# Editing a minibinder against a Burkholderiales substrate-binding protein

The surface this binder covers is made of helical stretches of the target, the loops beside them and a short piece of strand. It offers a mix of hydrophobic side chains, charged groups and exposed backbone. The target is a transporter substrate-binding domain-containing protein from Burkholderiales, and the binder is a helical minibinder of 76 residues.

Target sequence, which may be one domain of the full protein: MRFVDLTRLLLLAACAASCANASATLKILVDSSTAMPMARIEDAQVVGGIHRDLGIELARELGEPAQFLVMPRKRIPVALERGDGDLACHFLPEWLPGDFGWTEPFMPNALVLLSDARTAPVEQLQDLRGQPIGTVLGFAYPDVERELGADFVRDDAGDASQNLLKFGVGRSRHVLTGEVFWSYQQRIGGIALRAHEPLVVRRYKAACAVSRKGRFQVAAINRAIRQIQKDHRLAAMYDKYR

Starting binder sequence: STPEEDAREAAAEFRRIVAAGLSDDERAEALRELLNKIFDRRAEAHGDSALKRRYKKSLKDFNADELENLAELQVS

Predicted starting complex, target first:
Amino acid sequence: MRFVDLTRLLLLAACAASCANASATLKILVDSSTAMPMARIEDAQVVGGIHRDLGIELARELGEPAQFLVMPRKRIPVALERGDGDLACHFLPEWLPGDFGWTEPFMPNALVLLSDARTAPVEQLQDLRGQPIGTVLGFAYPDVERELGADFVRDDAGDASQNLLKFGVGRSRHVLTGEVFWSYQQRIGGIALRAHEPLVVRRYKAACAVSRKGRFQVAAINRAIRQIQKDHRLAAMYDKYR
Amino acid sequence: STPEEDAREAAAEFRRIVAAGLSDDERAEALRELLNKIFDRRAEAHGDSALKRRYKKSLKDFNADELENLAELQVS
Repeated sequence: MRFVDLTRLLLLAACAASCANASATLKILVDSSTAMPMARIEDAQVVGGIHRDLGIELARELGEPAQFLVMPRKRIPVALERGDGDLACHFLPEWLPGDFGWTEPFMPNALVLLSDARTAPVEQLQDLRGQPIGTVLGFAYPDVERELGADFVRDDAGDASQNLLKFGVGRSRHVLTGEVFWSYQQRIGGIALRAHEPLVVRRYKAACAVSRKGRFQVAAINRAIRQIQKDHRLAAMYDKYR
Repeated sequence: STPEEDAREAAAEFRRIVAAGLSDDERAEALRELLNKIFDRRAEAHGDSALKRRYKKSLKDFNADELENLAELQVS
């Protein structure tokens, strides 16, 4: 082989090696029904919110770019199982059945009950047996189901904002909502409601479901989460909307 | 106009609608228009188009009494 041919071969080999080291995008699934402060979704793109901030910082810690894939909640488990996305955050395992891994819990929130201030305050869930409670279609409420059993009467809304709207118009006197979502509505003055101080049903930390067929392992994502917590980036993401 | 002027204007408009002796259909339409204006101003103030879409999308689904309850809360 002549010197020129060897040089051309070496250059082609270097180019091929560079192409083989192309980055692997972190694909983050986001429920299309998500509202601020968790996500602002415009034209099927995640343009703001905690999901976006967290996804970007996780991808940075993993040394990769982030991509957000918006889809209905019902599609998320299948997409994770097929490897169409790497992770979906802000779930508990009991809310999202399927064959995938889970990060450690790290995303603070609470399930709270809002009740019409023109009625007596609700001190415990048992006071609501047989009474309609505003809920979100497709959401599971295991703590309420455990407490009320067959006496849990759901009044489903299409999303969290519609749930509050139904309360505001007087279609429901009691609604279940997320503390992070409700606190944001109060911060921005998004909707004025006549409600008692919220009753906390369950305080929890959500996690991310991680595809077993994706390009990222649970252990690597947990290390990224720990770093984001350790240097206070996670707290800052939540404080931005509190 | 200022947010305080907008709030006073919305409250005055609410009182006019309620006092006008409108039919249920006319009252519902007037209250939807008022609520659309209120939610448009709030969405603009925070740059949140999802707020605008989500609250306004369902207003056509409520009757006049329901819209009146909601509007009263927003102008109080």

At the start, binder helix 2 lies against target Ile188 to Gly190. Helix 3 reaches target Ser33 to Ala35, Glu42 and the helix carrying Ser161 and Leu165. The following loop and helix 4 cover target Val169, Arg171, Ala192 and Arg194.

All structures and changes in binding here come from computation, not measurement. A script chooses the edits, and each trial is compared with the working design, the best one so far. Edits always refer to binder residues.

1. Problem: What does p.Ser58Leu do in helix 3? Solution: Computed binding goes down, and the edit is dropped. Binder Ser58 hydrogen-bonds to target Gln162, whereas leucine rests against target Ser161, Gln162 and Leu165 without that bond. Nearby, binder Arg54 loses its bond to the backbone of target Ser33, and binder Tyr55 loses touch with target Ile191. The larger side chain may gain its contacts by unsettling its neighbours.

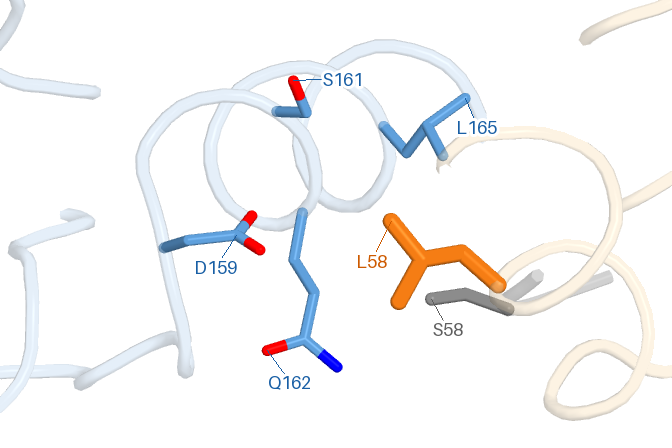
The p.Ser58Leu edit, with the old side chain in gray, the new one in orange and target Asp159, Ser161, Gln162 and Leu165 in blue. Only one of the repeated predictions is pictured each time, with dashes for its possible hydrogen bonds; the discussion ignores those that don't recur across predictions.

2. Problem: How does the design respond to p.Phe62Leu, in the loop between helices 3 and 4? Solution: Predicted affinity falls sharply, so phenylalanine stays. Its ring spans target Leu165, Val169 and Arg171, while leucine reaches only Val169. Binder Glu66 and Leu70 also lose some packing. Both side chains are hydrophobic, which suggests that this patch needs the breadth of the ring as well as its greasiness.

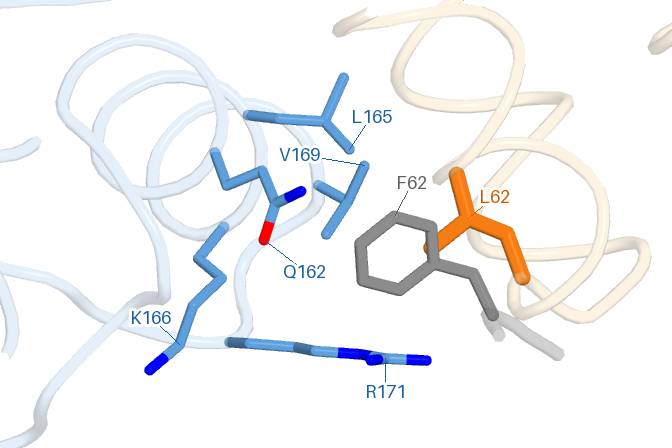
The p.Phe62Leu edit beside target Leu165, Lys166, Val169 and Arg171.

3. Problem: What happens when p.Ala43Tyr in helix 2 is paired with p.Leu73Gln in helix 4? Solution: The modelled interaction gets stronger, and both edits enter the working design. Binder Ala43 has no stable contact, but tyrosine lies against target Ile188 and Gly190 and hydrogen-bonds to target Gln185 and the backbone of Ile191. Binder Gln73 keeps leucine's contact with target Arg194 and adds hydrogen bonds to the target backbone at Gly168 and Arg194. Other contacts shift too, with binder Phe39 now meeting target Ile191. Both new side chains plausibly help by satisfying exposed polar groups, but this trial cannot divide the credit.

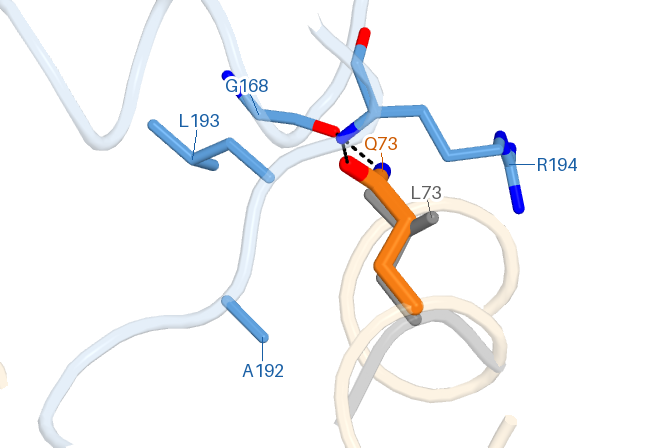
The p.Leu73Gln edit with target Gly168, Ala192, Leu193 and Arg194.

4. Problem: What follows from p.Leu70Val in helix 4? Solution: The edit is predicted to be neutral, and the working design keeps leucine. Valine touches the same target residues, Gly168 and Val169, while binder Leu51 and Leu59 pick up contacts with target Ser161 and Leu165, respectively. A shorter hydrophobic side chain seems enough to cover this spot.

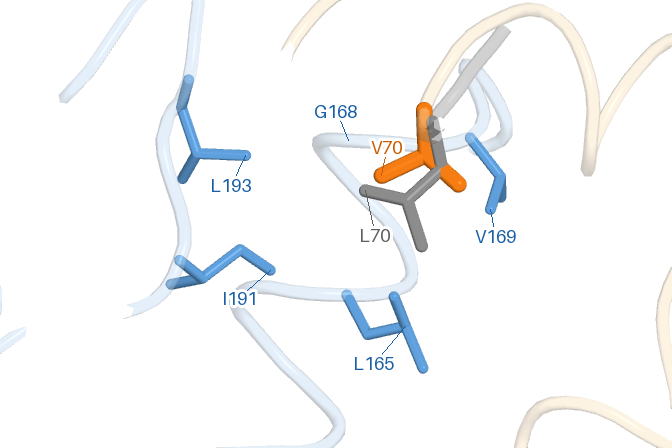
The p.Leu70Val edit near target Leu165, Gly168, Val169, Ile191 and Leu193.

5. Problem: What is the effect of p.Gly47Asp, in the loop joining helices 2 and 3? Solution: Computed binding goes down steeply, and glycine is retained. Binder Gly47 only grazes target Arg40 and Glu42. The aspartate variant cannot be placed reliably on the target, so it offers no contacts to explain the loss. The turn may need a backbone shape that glycine adopts easily, or the new negative charge may repel target Glu42.

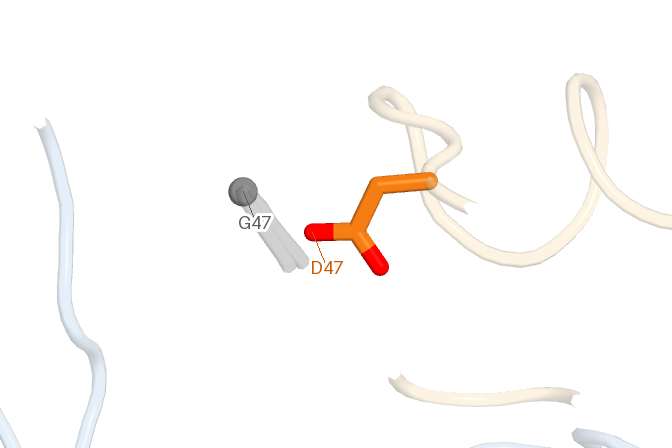
The p.Gly47Asp edit, with the variant laid onto the working design's pose.

6. Problem: How do p.Arg42Ser in helix 2 and p.Arg54Met in helix 3 fare together? Solution: Predicted affinity stays about level, and neither edit is kept. Binder Arg42 touches target Gly190 and hydrogen-bonds to its backbone, while serine bonds to the backbone of neighbouring Gly189. At binder position 54, methionine trades arginine's bonds to the backbone of target Ser33 and Thr34 for contact with target Asp159. Each exchange may be roughly even, or one edit may offset the other.

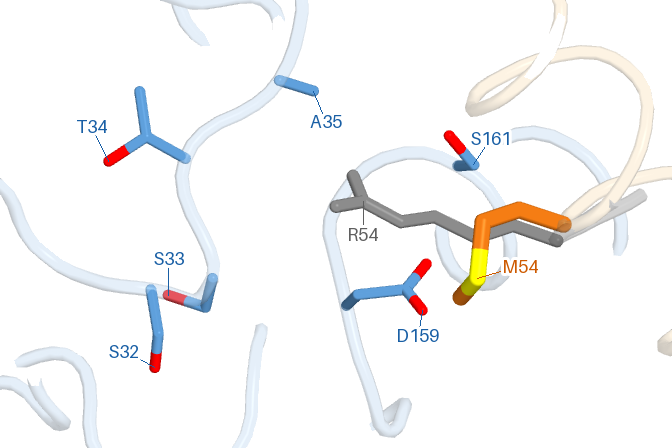
The p.Arg54Met edit with target Ser32 to Ala35, Asp159 and Ser161.

7. Problem: What comes of p.Leu51Gln, early in helix 3? Solution: Predicted affinity rises, and Gln51 joins the working design. Leucine sits against target Phe181, whereas glutamine hydrogen-bonds to target Ser161. Among other shifts, binder Arg54 gains contact with target Ala35 and Ser161, while binder Tyr43 and Asn69 lose bonds to the target backbone. A polar side chain may suit this partly polar site better, though the gain cannot be pinned on the new bond.

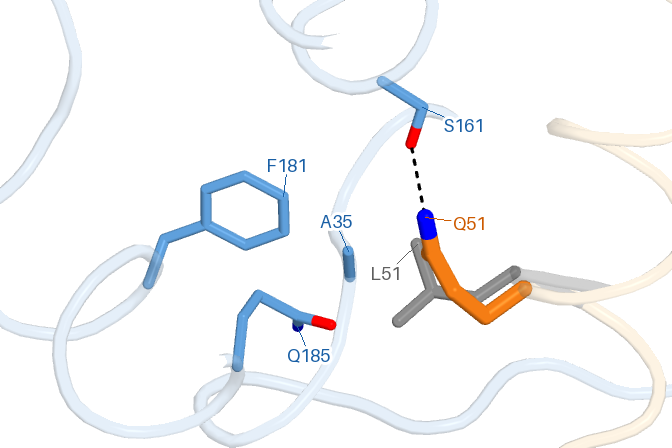
The p.Leu51Gln edit among target Ala35, Ser161, Phe181 and Gln185.

8. Problem: What does p.Ala50Pro do near the start of helix 3? Solution: The modelled interaction is essentially unchanged, so alanine remains. The backbone of binder Ala50 hydrogen-bonds to target Glu42. Proline has no backbone amide hydrogen to donate, and its ring leans on target Arg40 and Glu42 instead. Proline is often tolerated in a helix's first turn, and its packing may make up for the missing bond.

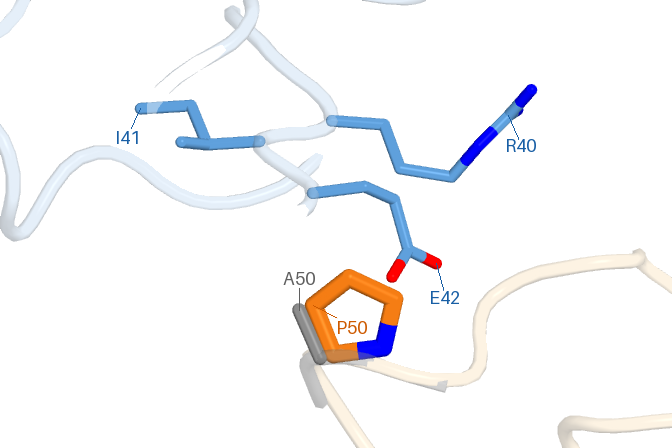
The p.Ala50Pro edit next to target Arg40, Ile41 and Glu42.

9. Problem: How does p.Ser58Thr in helix 3 turn out? Solution: Computed binding holds about steady, and the edit is not carried forward. In the current working design, Ser58 only brushes target Gln162 and Leu165. Threonine's extra methyl group brings fuller contact with both, to no clear advantage. Set beside the leucine result, this suggests that a small polar residue fits here more easily than a bulky hydrophobic one.

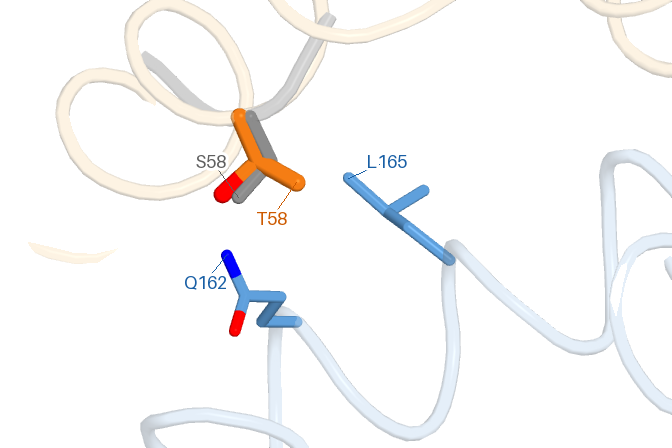
The p.Ser58Thr edit with target Gln162 and Leu165.

10. Problem: What changes with p.Gln51His in helix 3? Solution: This swap is predicted to be neutral, and glutamine stays. Histidine gives up the hydrogen bond to target Ser161 and finds no lasting partner, while binder Tyr43 and His46 gain bonds to the target backbone at Ile191 and Ile188, respectively. The Ser161 bond therefore looks dispensable. Those other bonds may compensate, or the benefit at this position may come from having a polar residue in place of leucine.

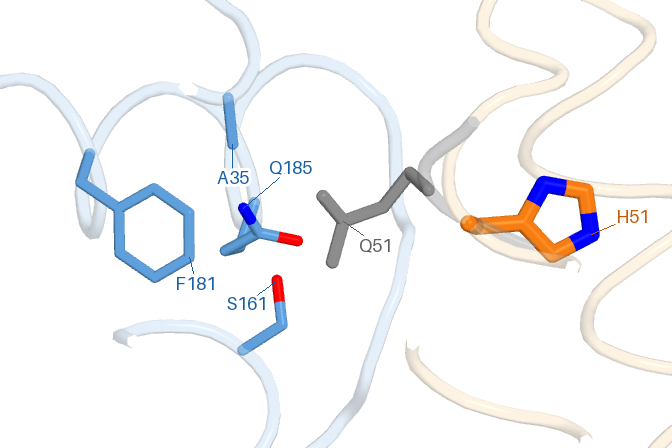
The p.Gln51His edit among target Ala35, Ser161, Phe181 and Gln185.

11. Problem: What results from p.Glu66Leu in helix 4? Solution: The edit is predicted to weaken binding greatly and is discarded. Binder Glu66 lies against target Val169 and Arg171 and forms a salt bridge with that arginine. No dependable arrangement of the complex emerges with leucine, so its contacts are unknown. Loss of the charge pair is a likely cause, since leucine can offer hydrophobic surface but cannot balance a positive charge.

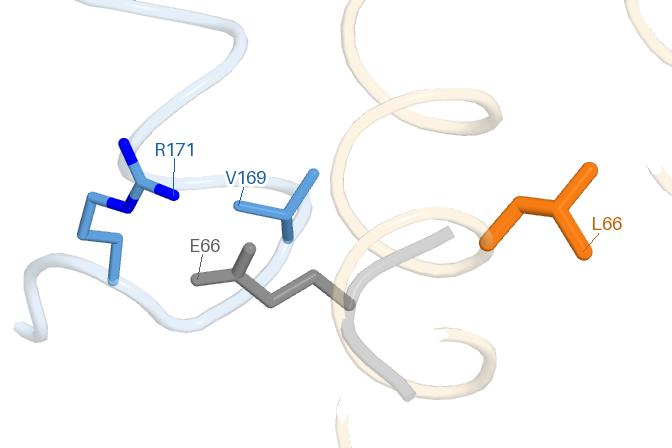
The p.Glu66Leu edit laid onto the working design's pose, beside target Val169 and Arg171.

12. Problem: How does the design take p.Arg42Gln in helix 2? Solution: The modelled interaction gets weaker, leaving arginine in place. Glutamine touches target Gly189 and Gly190 but lacks arginine's hydrogen bond to the Gly190 backbone. Binder Tyr55 gains a bond to target Gln185, apparently without making up the difference. Serine keeps a bond to this loop in the neutral pair of trial 6, which hints that bonding to the backbone matters more than simply touching it.

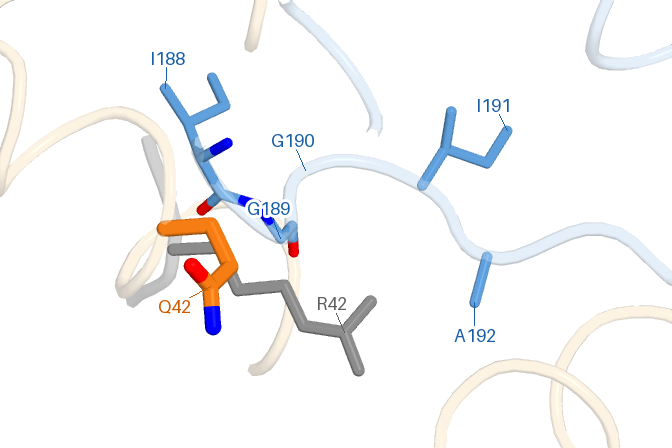
The p.Arg42Gln edit alongside target Ile188 to Ala192.

13. Problem: What does p.Ser49Asn do at the start of helix 3? Solution: Predicted affinity hardly moves, and serine is kept. Although binder Ser49 hydrogen-bonds to target Glu42 in the starting design, it makes only glancing contact in the working design, and so does asparagine. Exchanging small polar residues at such a loose contact probably changes little.

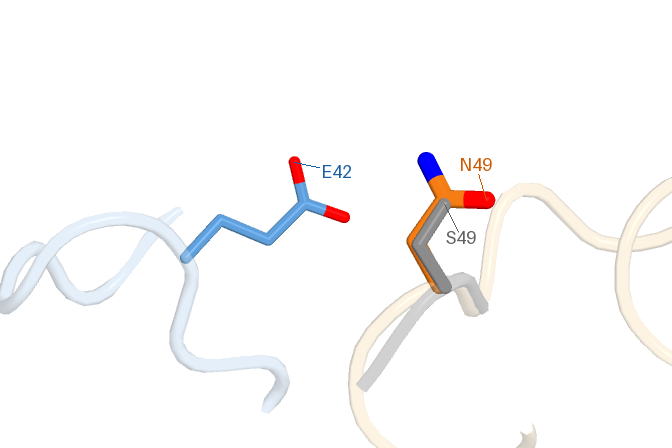
The p.Ser49Asn edit near target Glu42.

14. Problem: What is the joint effect of p.Ser58Ala and p.Leu59Arg in helix 3? Solution: The pair is predicted to be deleterious, and neither edit is adopted. Alanine settles against target Gln162, which serine only skims. Binder Leu59 lightly touches target Leu165, while arginine makes no consistent contact. Farther away, binder Arg42 and Asn69 gain bonds to the target backbone, but binder Glu72 loses its salt bridge to target Arg194. That loss, or a charge placed near the hydrophobic Leu165, could be responsible, and neither edit can be blamed alone.

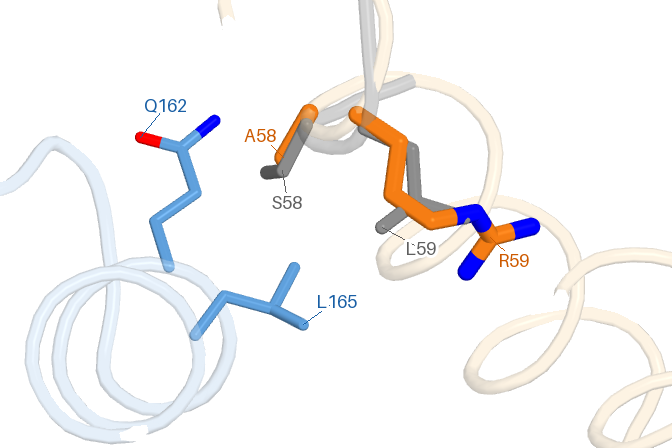
The p.Ser58Ala and p.Leu59Arg edits with target Gln162 and Leu165.

15. Problem: What happens with p.Tyr43Asp in helix 2 plus p.Arg54Leu in helix 3? Solution: Computed binding goes down by a wide margin, and the working design stands. Aspartate keeps neither tyrosine's hydrogen bond to target Gln185 nor its contact with target Ile188 and Gly190. Binder Leu54 still meets target Ser161 but loses arginine's hold on target Thr34 and Ala35. Binder Phe39, Asp48 and Phe62 also shed contacts, though some appear elsewhere. Since Arg54 is replaced without net cost in trial 6, losing tyrosine is the likelier cause, but neither trial isolates it.

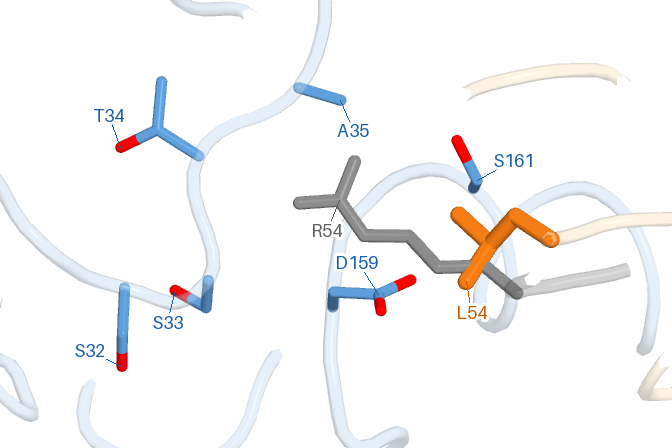
The p.Arg54Leu edit with target Ser32 to Ala35, Asp159 and Ser161.

16. Problem: How does p.Arg42Phe in helix 2 fare? Solution: Predicted affinity falls, and arginine stays. Phenylalanine covers target Gly189 and Gly190, but its ring cannot supply arginine's hydrogen bond to the backbone. As with glutamine, binder Tyr55 gains a bond to target Gln185. Such different side chains giving the same pattern supports the inference that this position should hydrogen-bond to the target's loop.

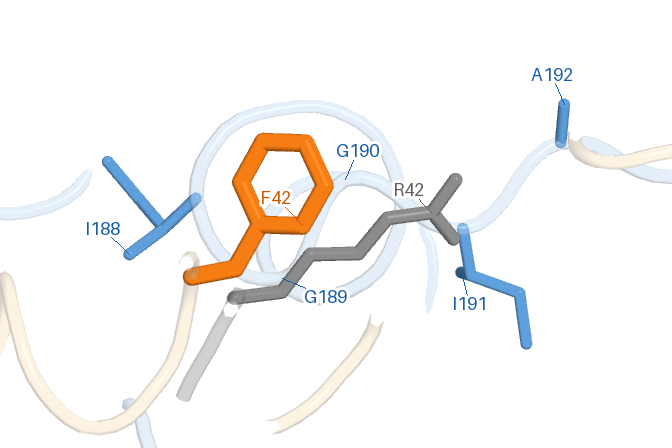
The p.Arg42Phe edit alongside target Ile188 to Ala192.

The best design overall carries p.Ala43Tyr, p.Leu51Gln and p.Leu73Gln. Its computed binding is far stronger than the starting design's, and its interface is predicted with confidence.

Final binder sequence: STPEEDAREAAAEFRRIVAAGLSDDERAEALRELLNKIFDRRYEAHGDSAQKRRYKKSLKDFNADELENLAEQQVS

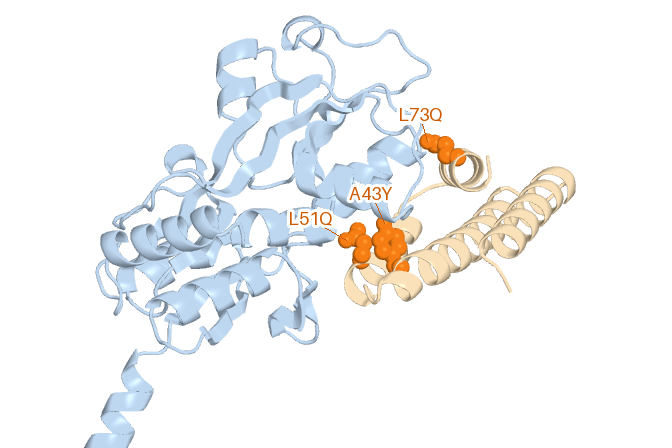
The whole final complex, with the target in pale blue, the binder in pale orange and the side chains that differ from the start as orange spheres.

On this target, the predictions favor a broad aromatic side chain at binder position 62, covering target Leu165, Val169 and Arg171, with glutamate at binder position 66 to pair with that arginine. They also favor glycine at binder position 47, in the turn beside target Arg40 and Glu42.

Around these anchors, they favor side chains that can hydrogen-bond. Binder Tyr43 reaches target Gln185, and binder Gln73 reaches the target backbone at Gly168 and Arg194, although their benefit is seen only as a pair. Binder position 42 appears to need a donor for the backbone of target Gly189 or Gly190, and position 51 does better with a polar residue, glutamine or histidine. Binder positions 49, 50, 58 and 70 tolerate asparagine, proline, threonine and valine, respectively.

The predictions argue against leucine at binder positions 58, 62 and 66, aspartate at 47, and glutamine or phenylalanine at 42. They also disfavor alanine at 58 combined with arginine at 59, and aspartate at 43 combined with leucine at 54. Added contact alone does not reliably raise predicted affinity here, particularly when it costs a hydrogen bond.